# Substitutions in a minibinder against UPF0235 protein DCR14_18880

The target is UPF0235 protein DCR14_18880 from Acidimicrobiales.

Target sequence: MGSTLGPIVVADGANCRVRVRVQPGARRSEVMGVHGDELRVRIASPPVDGRANDALCAFLASVLGVKSREVEVVGGHVSRSKVLRVGASVERVCASLASWIGPDGRSGR

Starting binder sequence: PSEREVERYVREHLLYILDVMEDEDADEEEREGARRMLRSLRREVRRSGARFRRAVERYRRRRRSQGPRRPAERIFAFLLQ

Computed backbone of the complex, before any changes:
Amino acid sequence: MGSTLGPIVVADGANCRVRVRVQPGARRSEVMGVHGDELRVRIASPPVDGRANDALCAFLASVLGVKSREVEVVGGHVSRSKVLRVGASVERVCASLASWIGPDGRSGR
Amino acid sequence: PSEREVERYVREHLLYILDVMEDEDADEEEREGARRMLRSLRREVRRSGARFRRAVERYRRRRRSQGPRRPAERIFAFLLQ
Repeated sequence: MGSTLGPIVVADGANCRVRVRVQPGARRSEVMGVHGDELRVRIASPPVDGRANDALCAFLASVLGVKSREVEVVGGHVSRSKVLRVGASVERVCASLASWIGPDGRSGR
Repeated sequence: PSEREVERYVREHLLYILDVMEDEDADEEEREGARRMLRSLRREVRRSGARFRRAVERYRRRRRSQGPRRPAERIFAFLLQ
């Protein structure tokens, strides 16, 4: 049950899709919280050659406790608003994200 | 770096910067990130000279042909001064 993250984390068979809003060019990668139907993430990578996409996937894999190959961009390759496919269940992904996000939808970091 | 690599670098950075600056829904954190990126790009233009300058001017010309002039012209002026 990821109903509080329902529009953000959506089932995709045994796996899930996650809606993300990305800010490249940050000093460090970090989860910033939620806004609307998107998880907001800063990425320490410039917006060049899809390097931001690779850095995003590696960072979120570490946040979610999955291998990097389990996270891939499946929509919005050149957009700030992206859709990621994650090789983990909705329940696992929601539980991991809940530990990073406070009750008001902002990261404690 | 080749002329193509510089053009791609400039295009991708400007696309992101202008996307943020022209988005009425972008928040201050996004705008500040875009401003930092803009300042970094200007340093590259000043340090590297003609190749970066040509890439910025080429992007500006393409953008002008696609619609009315916008606050984007202030960004191009900032980069090229």

All structures and binding outcomes here are computational predictions, and none has been measured.

## Arginine in place of Tyr16

With arginine in place of the binder's Tyr16, predicted affinity falls. The tyrosine, in helix 1, packs against the target's Pro24, Pro47 and Arg80, whereas the variant cannot be placed reliably. Aromatic rings pack well against prolines, and arginine probably gives up that fit while bringing positive charge near Arg80.

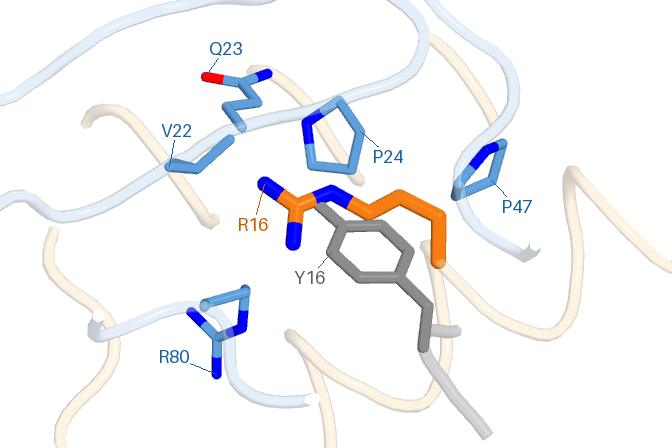
Arginine in place of Tyr16 near Pro24, Pro47 and Arg80, with the old side chain gray, the new orange and target residues blue. Only one of the repeated predictions is pictured each time, with dashes for its possible hydrogen bonds; the description keeps to bonds found in a majority of the models.

## Histidine in place of Tyr16, alanine in place of Met37

This pair ranks worse than the starting binder and leaves the binding mode uncertain. Met37, in helix 2, shares the target's Pro24 and Pro47 with Tyr16. Both replacements are smaller and may leave those prolines poorly covered.

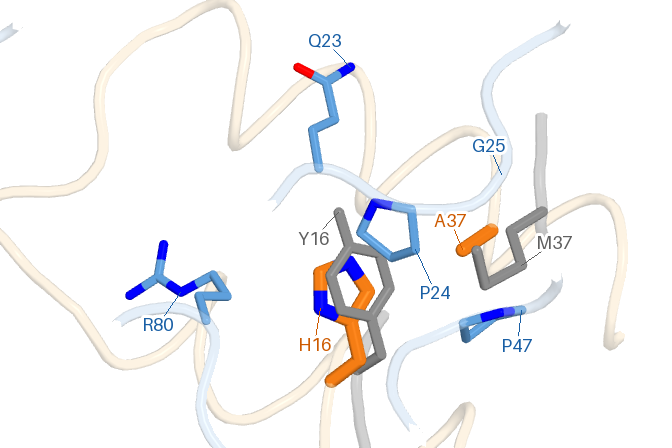
Histidine 16 and alanine 37 near the target's Pro24 and Pro47.

## Lysine in place of Arg8

Predicted affinity is essentially unchanged by lysine at this helix 1 position. Arg8 only grazes the target's Asp49, while lysine forms a salt bridge with it. The new pairing brings no evident gain, so the starting binder remains the working design.

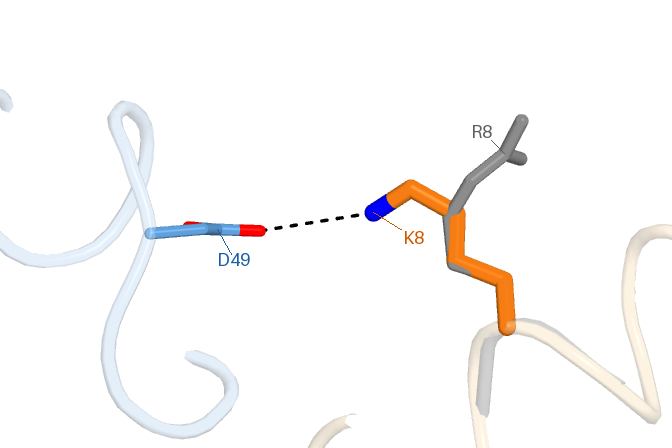
Lysine in place of Arg8 beside the target's Asp49, with the old binder laid onto the new pose.

## Glutamate in place of Val20, leucine in place of Gly33

Together these substitutions are expected to hurt, and no dependable complex emerges. Val20 in helix 1 rests against the target's Arg80, and Gly33 in helix 2 brushes its Gln23. Glutamate might crowd the acids already around Arg80, or leucine might suit the polar Gln23 poorly.

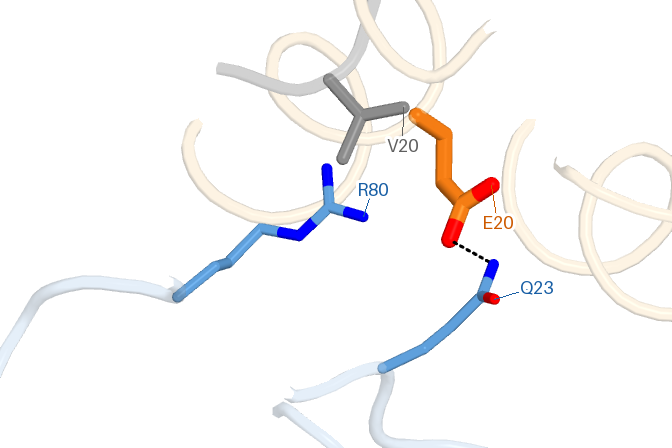
Glutamate in place of Val20 near the target's Gln23 and Arg80.

## Aspartate in place of Glu29, leucine in place of Met37

Predicted affinity rises with these helix 2 substitutions, and the variant becomes the working design. Aspartate keeps the salt bridge to the target's Arg42. Leucine only skims the target's Pro24, where methionine packed against both Pro24 and Pro47. The shorter acid may hold its partner with less loss of flexibility, but the contacts do not establish which substitution helps.

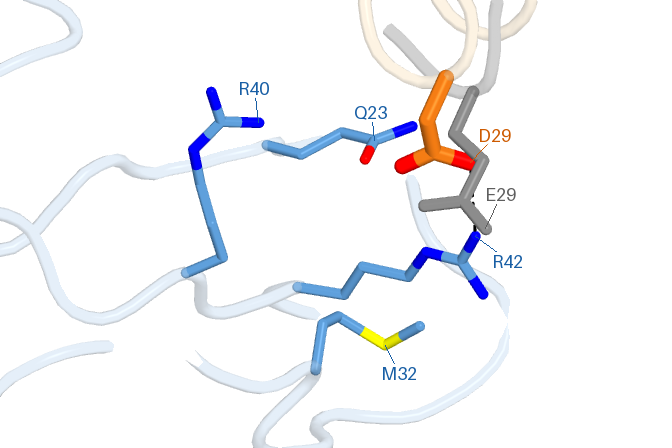
Aspartate in place of Glu29 near the target's Gln23, Arg40 and Arg42.

## Serine in place of Asp29, lysine in place of Gly33

This variant ranks far worse than the working design, with no credible placement on the target. Serine removes the charge paired with the target's Arg42, and lysine adds a positive charge near its Gln23. Both plausibly weaken attraction to an arginine-rich surface.

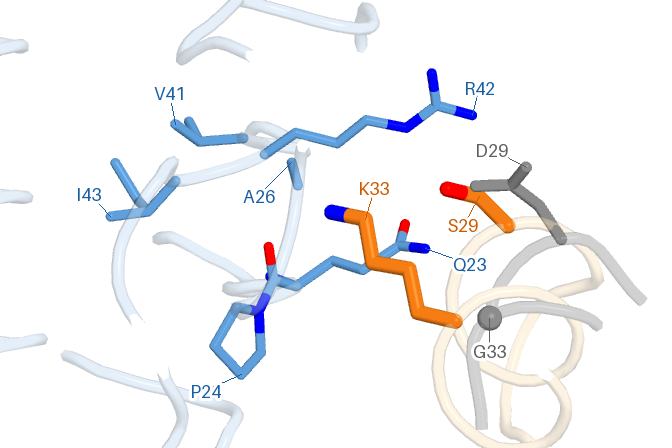
Serine 29 and lysine 33 near the target's Gln23 and Arg42, with the variant laid onto the earlier pose.

## Glutamate in place of Asp19, alanine in place of Leu37

The pair is predicted to destabilize the complex, whose geometry becomes uncertain. Asp19 in helix 1 holds the target's Arg80 through a salt bridge and a backbone hydrogen bond. A longer acid may fit less well, or alanine may leave a gap beside the target's Pro24.

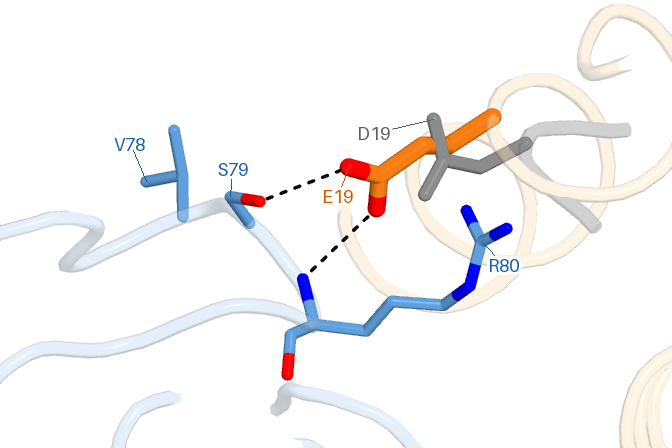
Glutamate in place of Asp19 near the target's Val78 and Arg80.

## Asparagine, glutamate, methionine and arginine in place of Asp19, Asp27, Glu30 and Leu37

Predicted affinity falls sharply with these substitutions, and the binder finds no convincing position. In the working design, Asp19 pairs with the target's Arg80, the loop residue Asp27 with Arg40, and Glu30 in helix 2 with Arg21, Arg40 and Arg80. Neutralizing binder positions 19 and 30 while adding arginine at 37 probably erodes charge complementarity, though the individual costs are unknown.

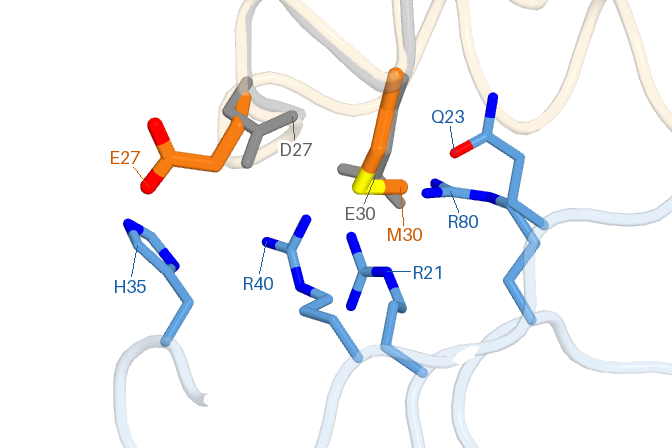
Glutamate 27 and methionine 30 near the target's Arg21, Arg40 and Arg80, with the variant laid onto the earlier pose.

## Tyrosine in place of Glu30, methionine in place of Leu37

These substitutions are expected to hurt badly, and the modelled arrangement is unreliable. Methionine merely restores the starting residue, so suspicion falls mainly on tyrosine, which cannot reproduce Glu30's salt bridges to the target's clustered arginines.

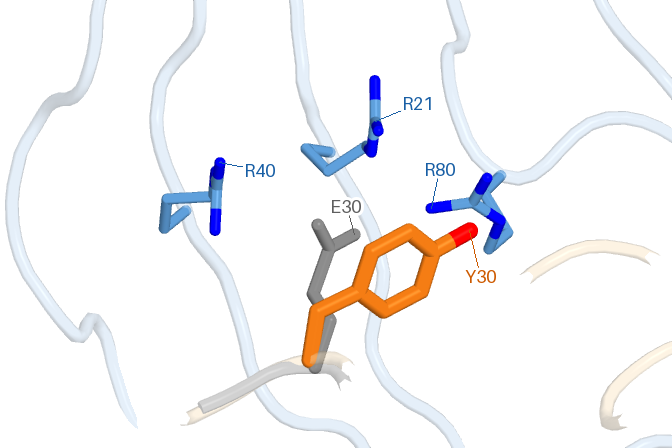
Tyrosine in place of Glu30 near the target's Arg21, Arg40 and Arg80, with the variant laid onto the earlier pose.

## Alanine in place of Glu12, valine in place of Tyr16

The variant with these helix 1 substitutions ranks worse. Alanine escapes Glu12's like-charge proximity to the target's Asp49, but loses firm packing on Val48. Valine still meets the target's prolines but no longer reaches Arg80. The lost packing appears to outweigh gains elsewhere, where the binder's Arg8 pairs with Asp49 and its Tyr9 packs on Val48.

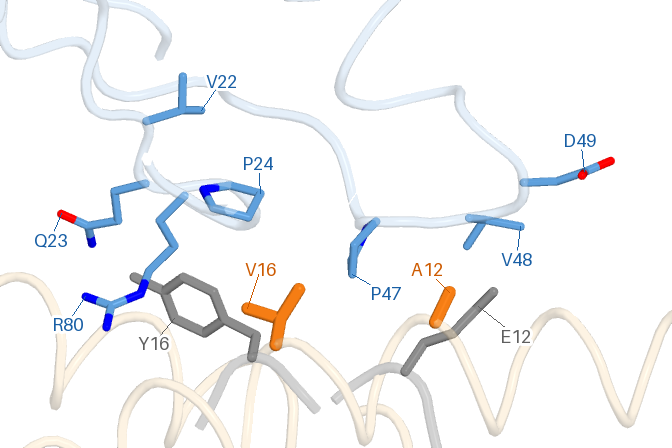
Alanine 12 and valine 16 near the target's Pro24, Pro47, Val48 and Arg80.

## Threonine in place of Asp23, tryptophan in place of Glu30

A large drop in predicted affinity follows, with no trustworthy pose. The binder's Asp23, in the loop after helix 1, shares the target's Arg21 and Arg80 with Glu30. Removing both acids likely leaves these arginines poorly compensated, and tryptophan may also crowd them.

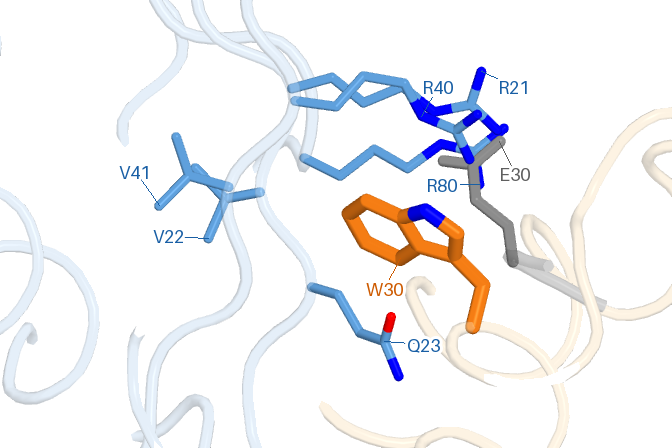
Tryptophan in place of Glu30 near the target's Arg21, Arg40 and Arg80.

## Alanine in place of Asp19, glutamate in place of Asp29

This combination is predicted to destabilize the complex. Alanine keeps the backbone hydrogen bond to the target's Arg80, which needs no particular side chain, but loses the salt bridge. Glutamate still pairs with the target's Arg42. The missing charge is the visible loss, although the longer acid may contribute.

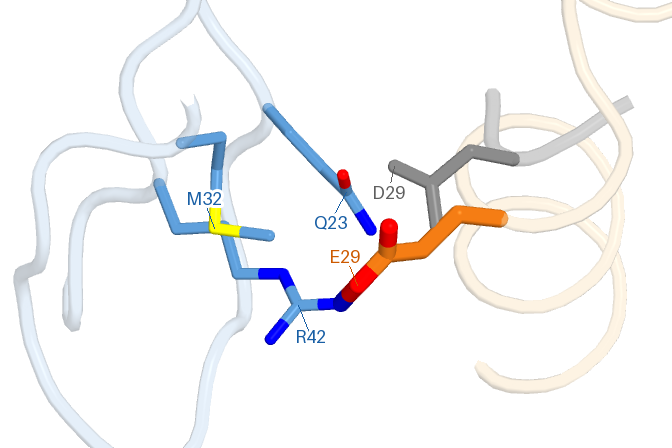
Glutamate in place of Asp29 near the target's Gln23 and Arg42.

## Aspartate in place of Glu12

On its own, this substitution raises predicted affinity, and it joins the working design. Aspartate keeps the packing on the target's Val48 and adds a hydrogen bond to the backbone of Asp49, while the binder's Arg8 gains a salt bridge with Asp49. The shorter side chain seems to fit this loop better, even though the like charges remain close.

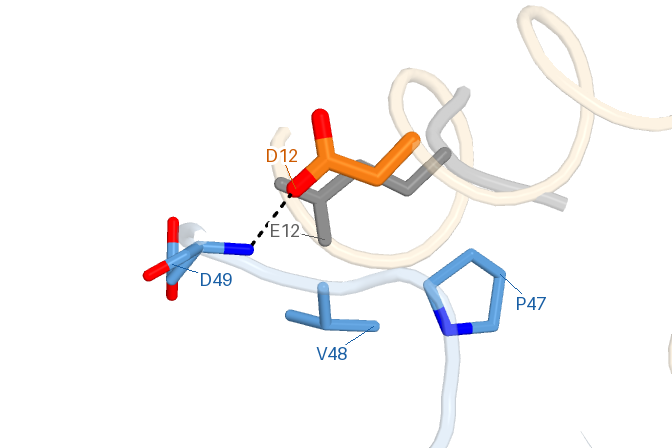
Aspartate in place of Glu12 beside the target's Pro47, Val48 and Asp49.

## Asparagine in place of Asp12, methionine in place of Glu30

The variant ranks far worse, and its position on the target is unresolved. Asparagine could in principle retain the hydrogen bond and ease repulsion from the target's Asp49. Methionine cannot keep Glu30's salt bridges to the target's Arg21 and Arg80, making it the likelier cause.

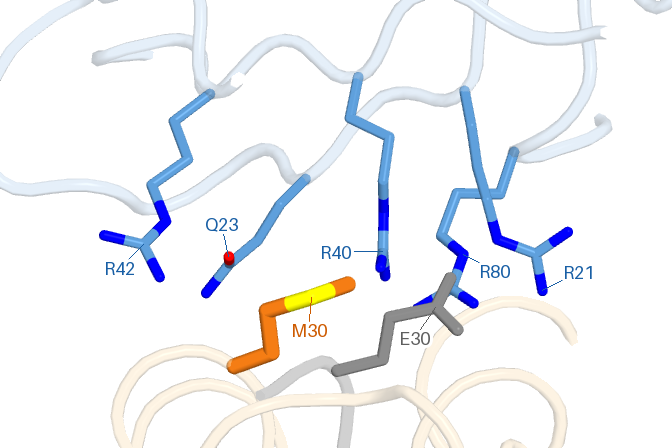
Methionine in place of Glu30 near the target's Arg21, Arg40 and Arg80.

## Arginine in place of Leu15, alanine in place of Ser65

These substitutions are predicted to stabilize the complex, and both are carried forward. Neither original residue makes a lasting target contact. Arg15 in helix 1 now lightly touches the target's Val78, and the binder's Glu30 gains packing against the target's Arg40. Ala65 stays off the interface, where it may favor the folding of helix 3. These small changes leave the gain only partly explained.

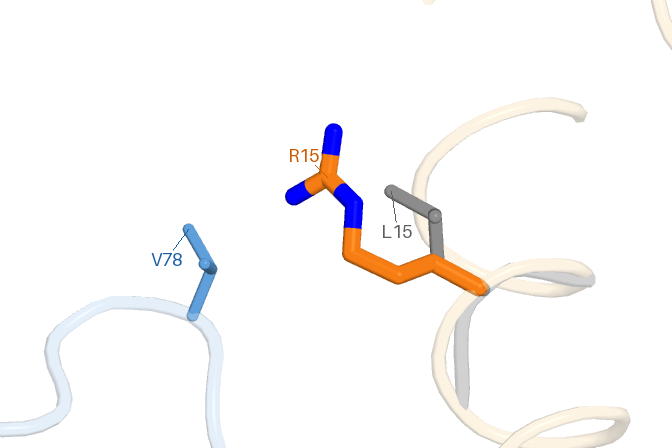
Arginine in place of Leu15 beside the target's Val78.

## Lysine in place of Arg8, glutamate in place of Asp29

Predicted affinity falls with this pair. Lysine loses Arg8's salt bridge to the target's Asp49, although the binder's Arg15 takes up that pairing. Glutamate retains the target's Arg42 but loses Asp29's backbone hydrogen bond to Gln23. Lysine was neutral earlier, which points toward glutamate, but the surrounding design has since changed.

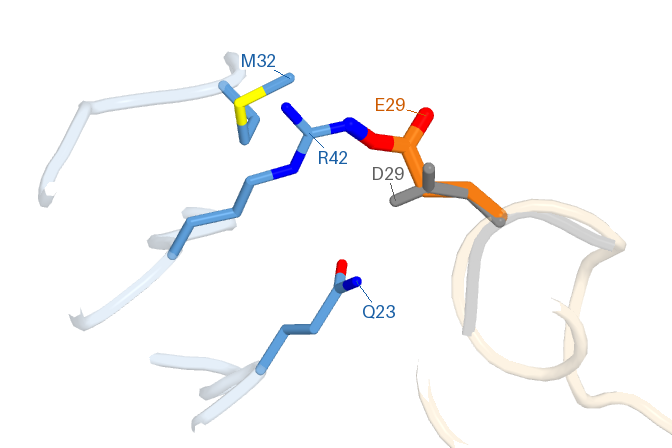
Glutamate in place of Asp29 near the target's Gln23 and Arg42.

## Glutamine, phenylalanine, lysine and isoleucine in place of Arg15, Tyr16, Glu30 and Leu37

This set is expected to hurt severely and yields no well-defined complex. Lysine reverses the charge facing the target's Arg21, Arg40 and Arg80, so repulsion is a likely cause. That obscures any effect of glutamine near the target's Val78, or of phenylalanine and isoleucine at the prolines.

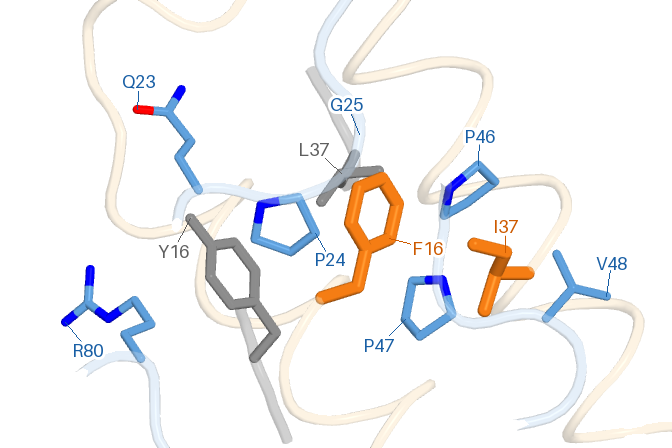
Phenylalanine 16 and isoleucine 37 near the target's Pro24, Pro47 and Arg80.

## Methionine, asparagine, glutamate and valine in place of His13, Gly33, Ser40 and Pro71

The variant ranks better and becomes the working design. Met13 in helix 1 extends histidine's packing on the target's Pro47 to Val48. Asn33 packs against the target's Gln23 and hydrogen bonds to the Pro24 backbone, while the binder's Arg36 gains a hydrogen bond to the target's Gly25 backbone.

These additions plausibly outweigh the packing lost by the binder's Glu30 on the target's Arg40 and by its Leu37 on Pro47. The binder's Glu40 (helix 2) and Val71 (helix 4) make no persistent target contact, and no substitution can be credited alone.

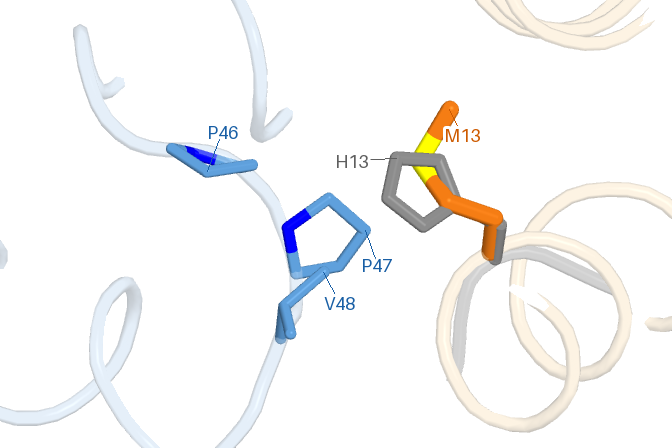
Methionine in place of His13 beside the target's Pro46, Pro47 and Val48.

## Threonine in place of Asp27, tryptophan in place of Phe52

Predicted affinity holds about level, and neither substitution is kept. Threonine gives up Asp27's salt bridge to the target's Arg40, retaining only a glancing contact, while position 52 in helix 3 stays off the interface. This salt bridge appears dispensable, unless tryptophan indirectly offsets its loss.

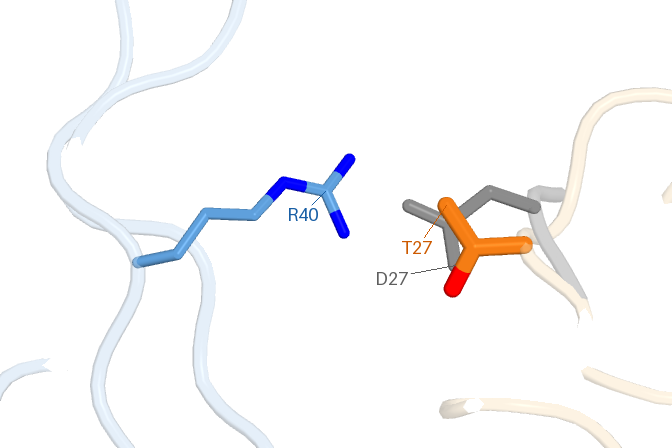
Threonine in place of Asp27 beside the target's Arg40.

## The final design

The best design ranks far better than the starting binder, and its interface is predicted with confidence. It carries Asp12, Met13, Arg15, Asp29, Asn33, Leu37, Glu40, Ala65 and Val71.

Final binder sequence: PSEREVERYVRDMLRYILDVMEDEDADEDERENARRLLRELRREVRRSGARFRRAVERYRRRRRAQGPRRVAERIFAFLLQ

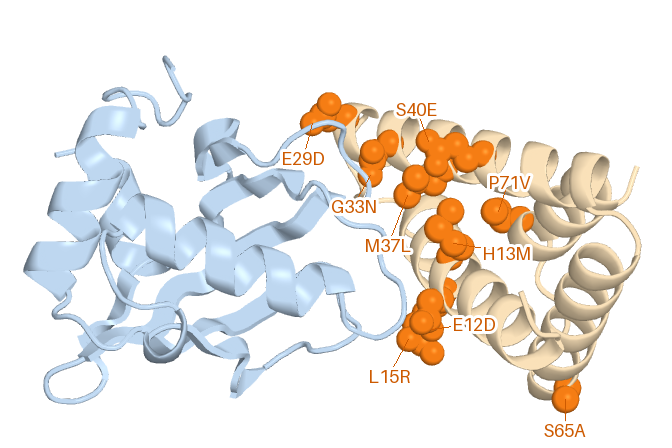
The final complex, with the target pale blue, the binder pale orange and side chains that differ from the start as orange spheres.

## What the predictions favor

The predictions favor acids facing the target's arginines: binder Asp19 at Arg80, Asp23 and Glu30 at Arg21 and Arg80, and Asp29 at Arg42. Every variant lacking Glu30 ranks far worse, although each includes other substitutions. Binder Asp27 seems less important.

The target's Pro24, Pro47 and Val48 favor nonpolar packing, supplied by the binder's Tyr9, Met13 and Tyr16, while its Val20 and Arg15 pack against the target's Arg80 and Val78. Short polar side chains suit the exposed target backbone, with binder Asp12 bonding to Asp49 and Asn33 to Pro24. The binder's Arg8 pairs with the side chain of that Asp49, and its Arg36 bonds to the target's Gly25.

The predictions argue against neutralizing or reversing the binder's central acids, placing positive charge at positions 16 or 33, and shrinking Tyr16. Even with charge preserved, length matters: aspartate is favored over glutamate at position 12 and, less certainly, at 29.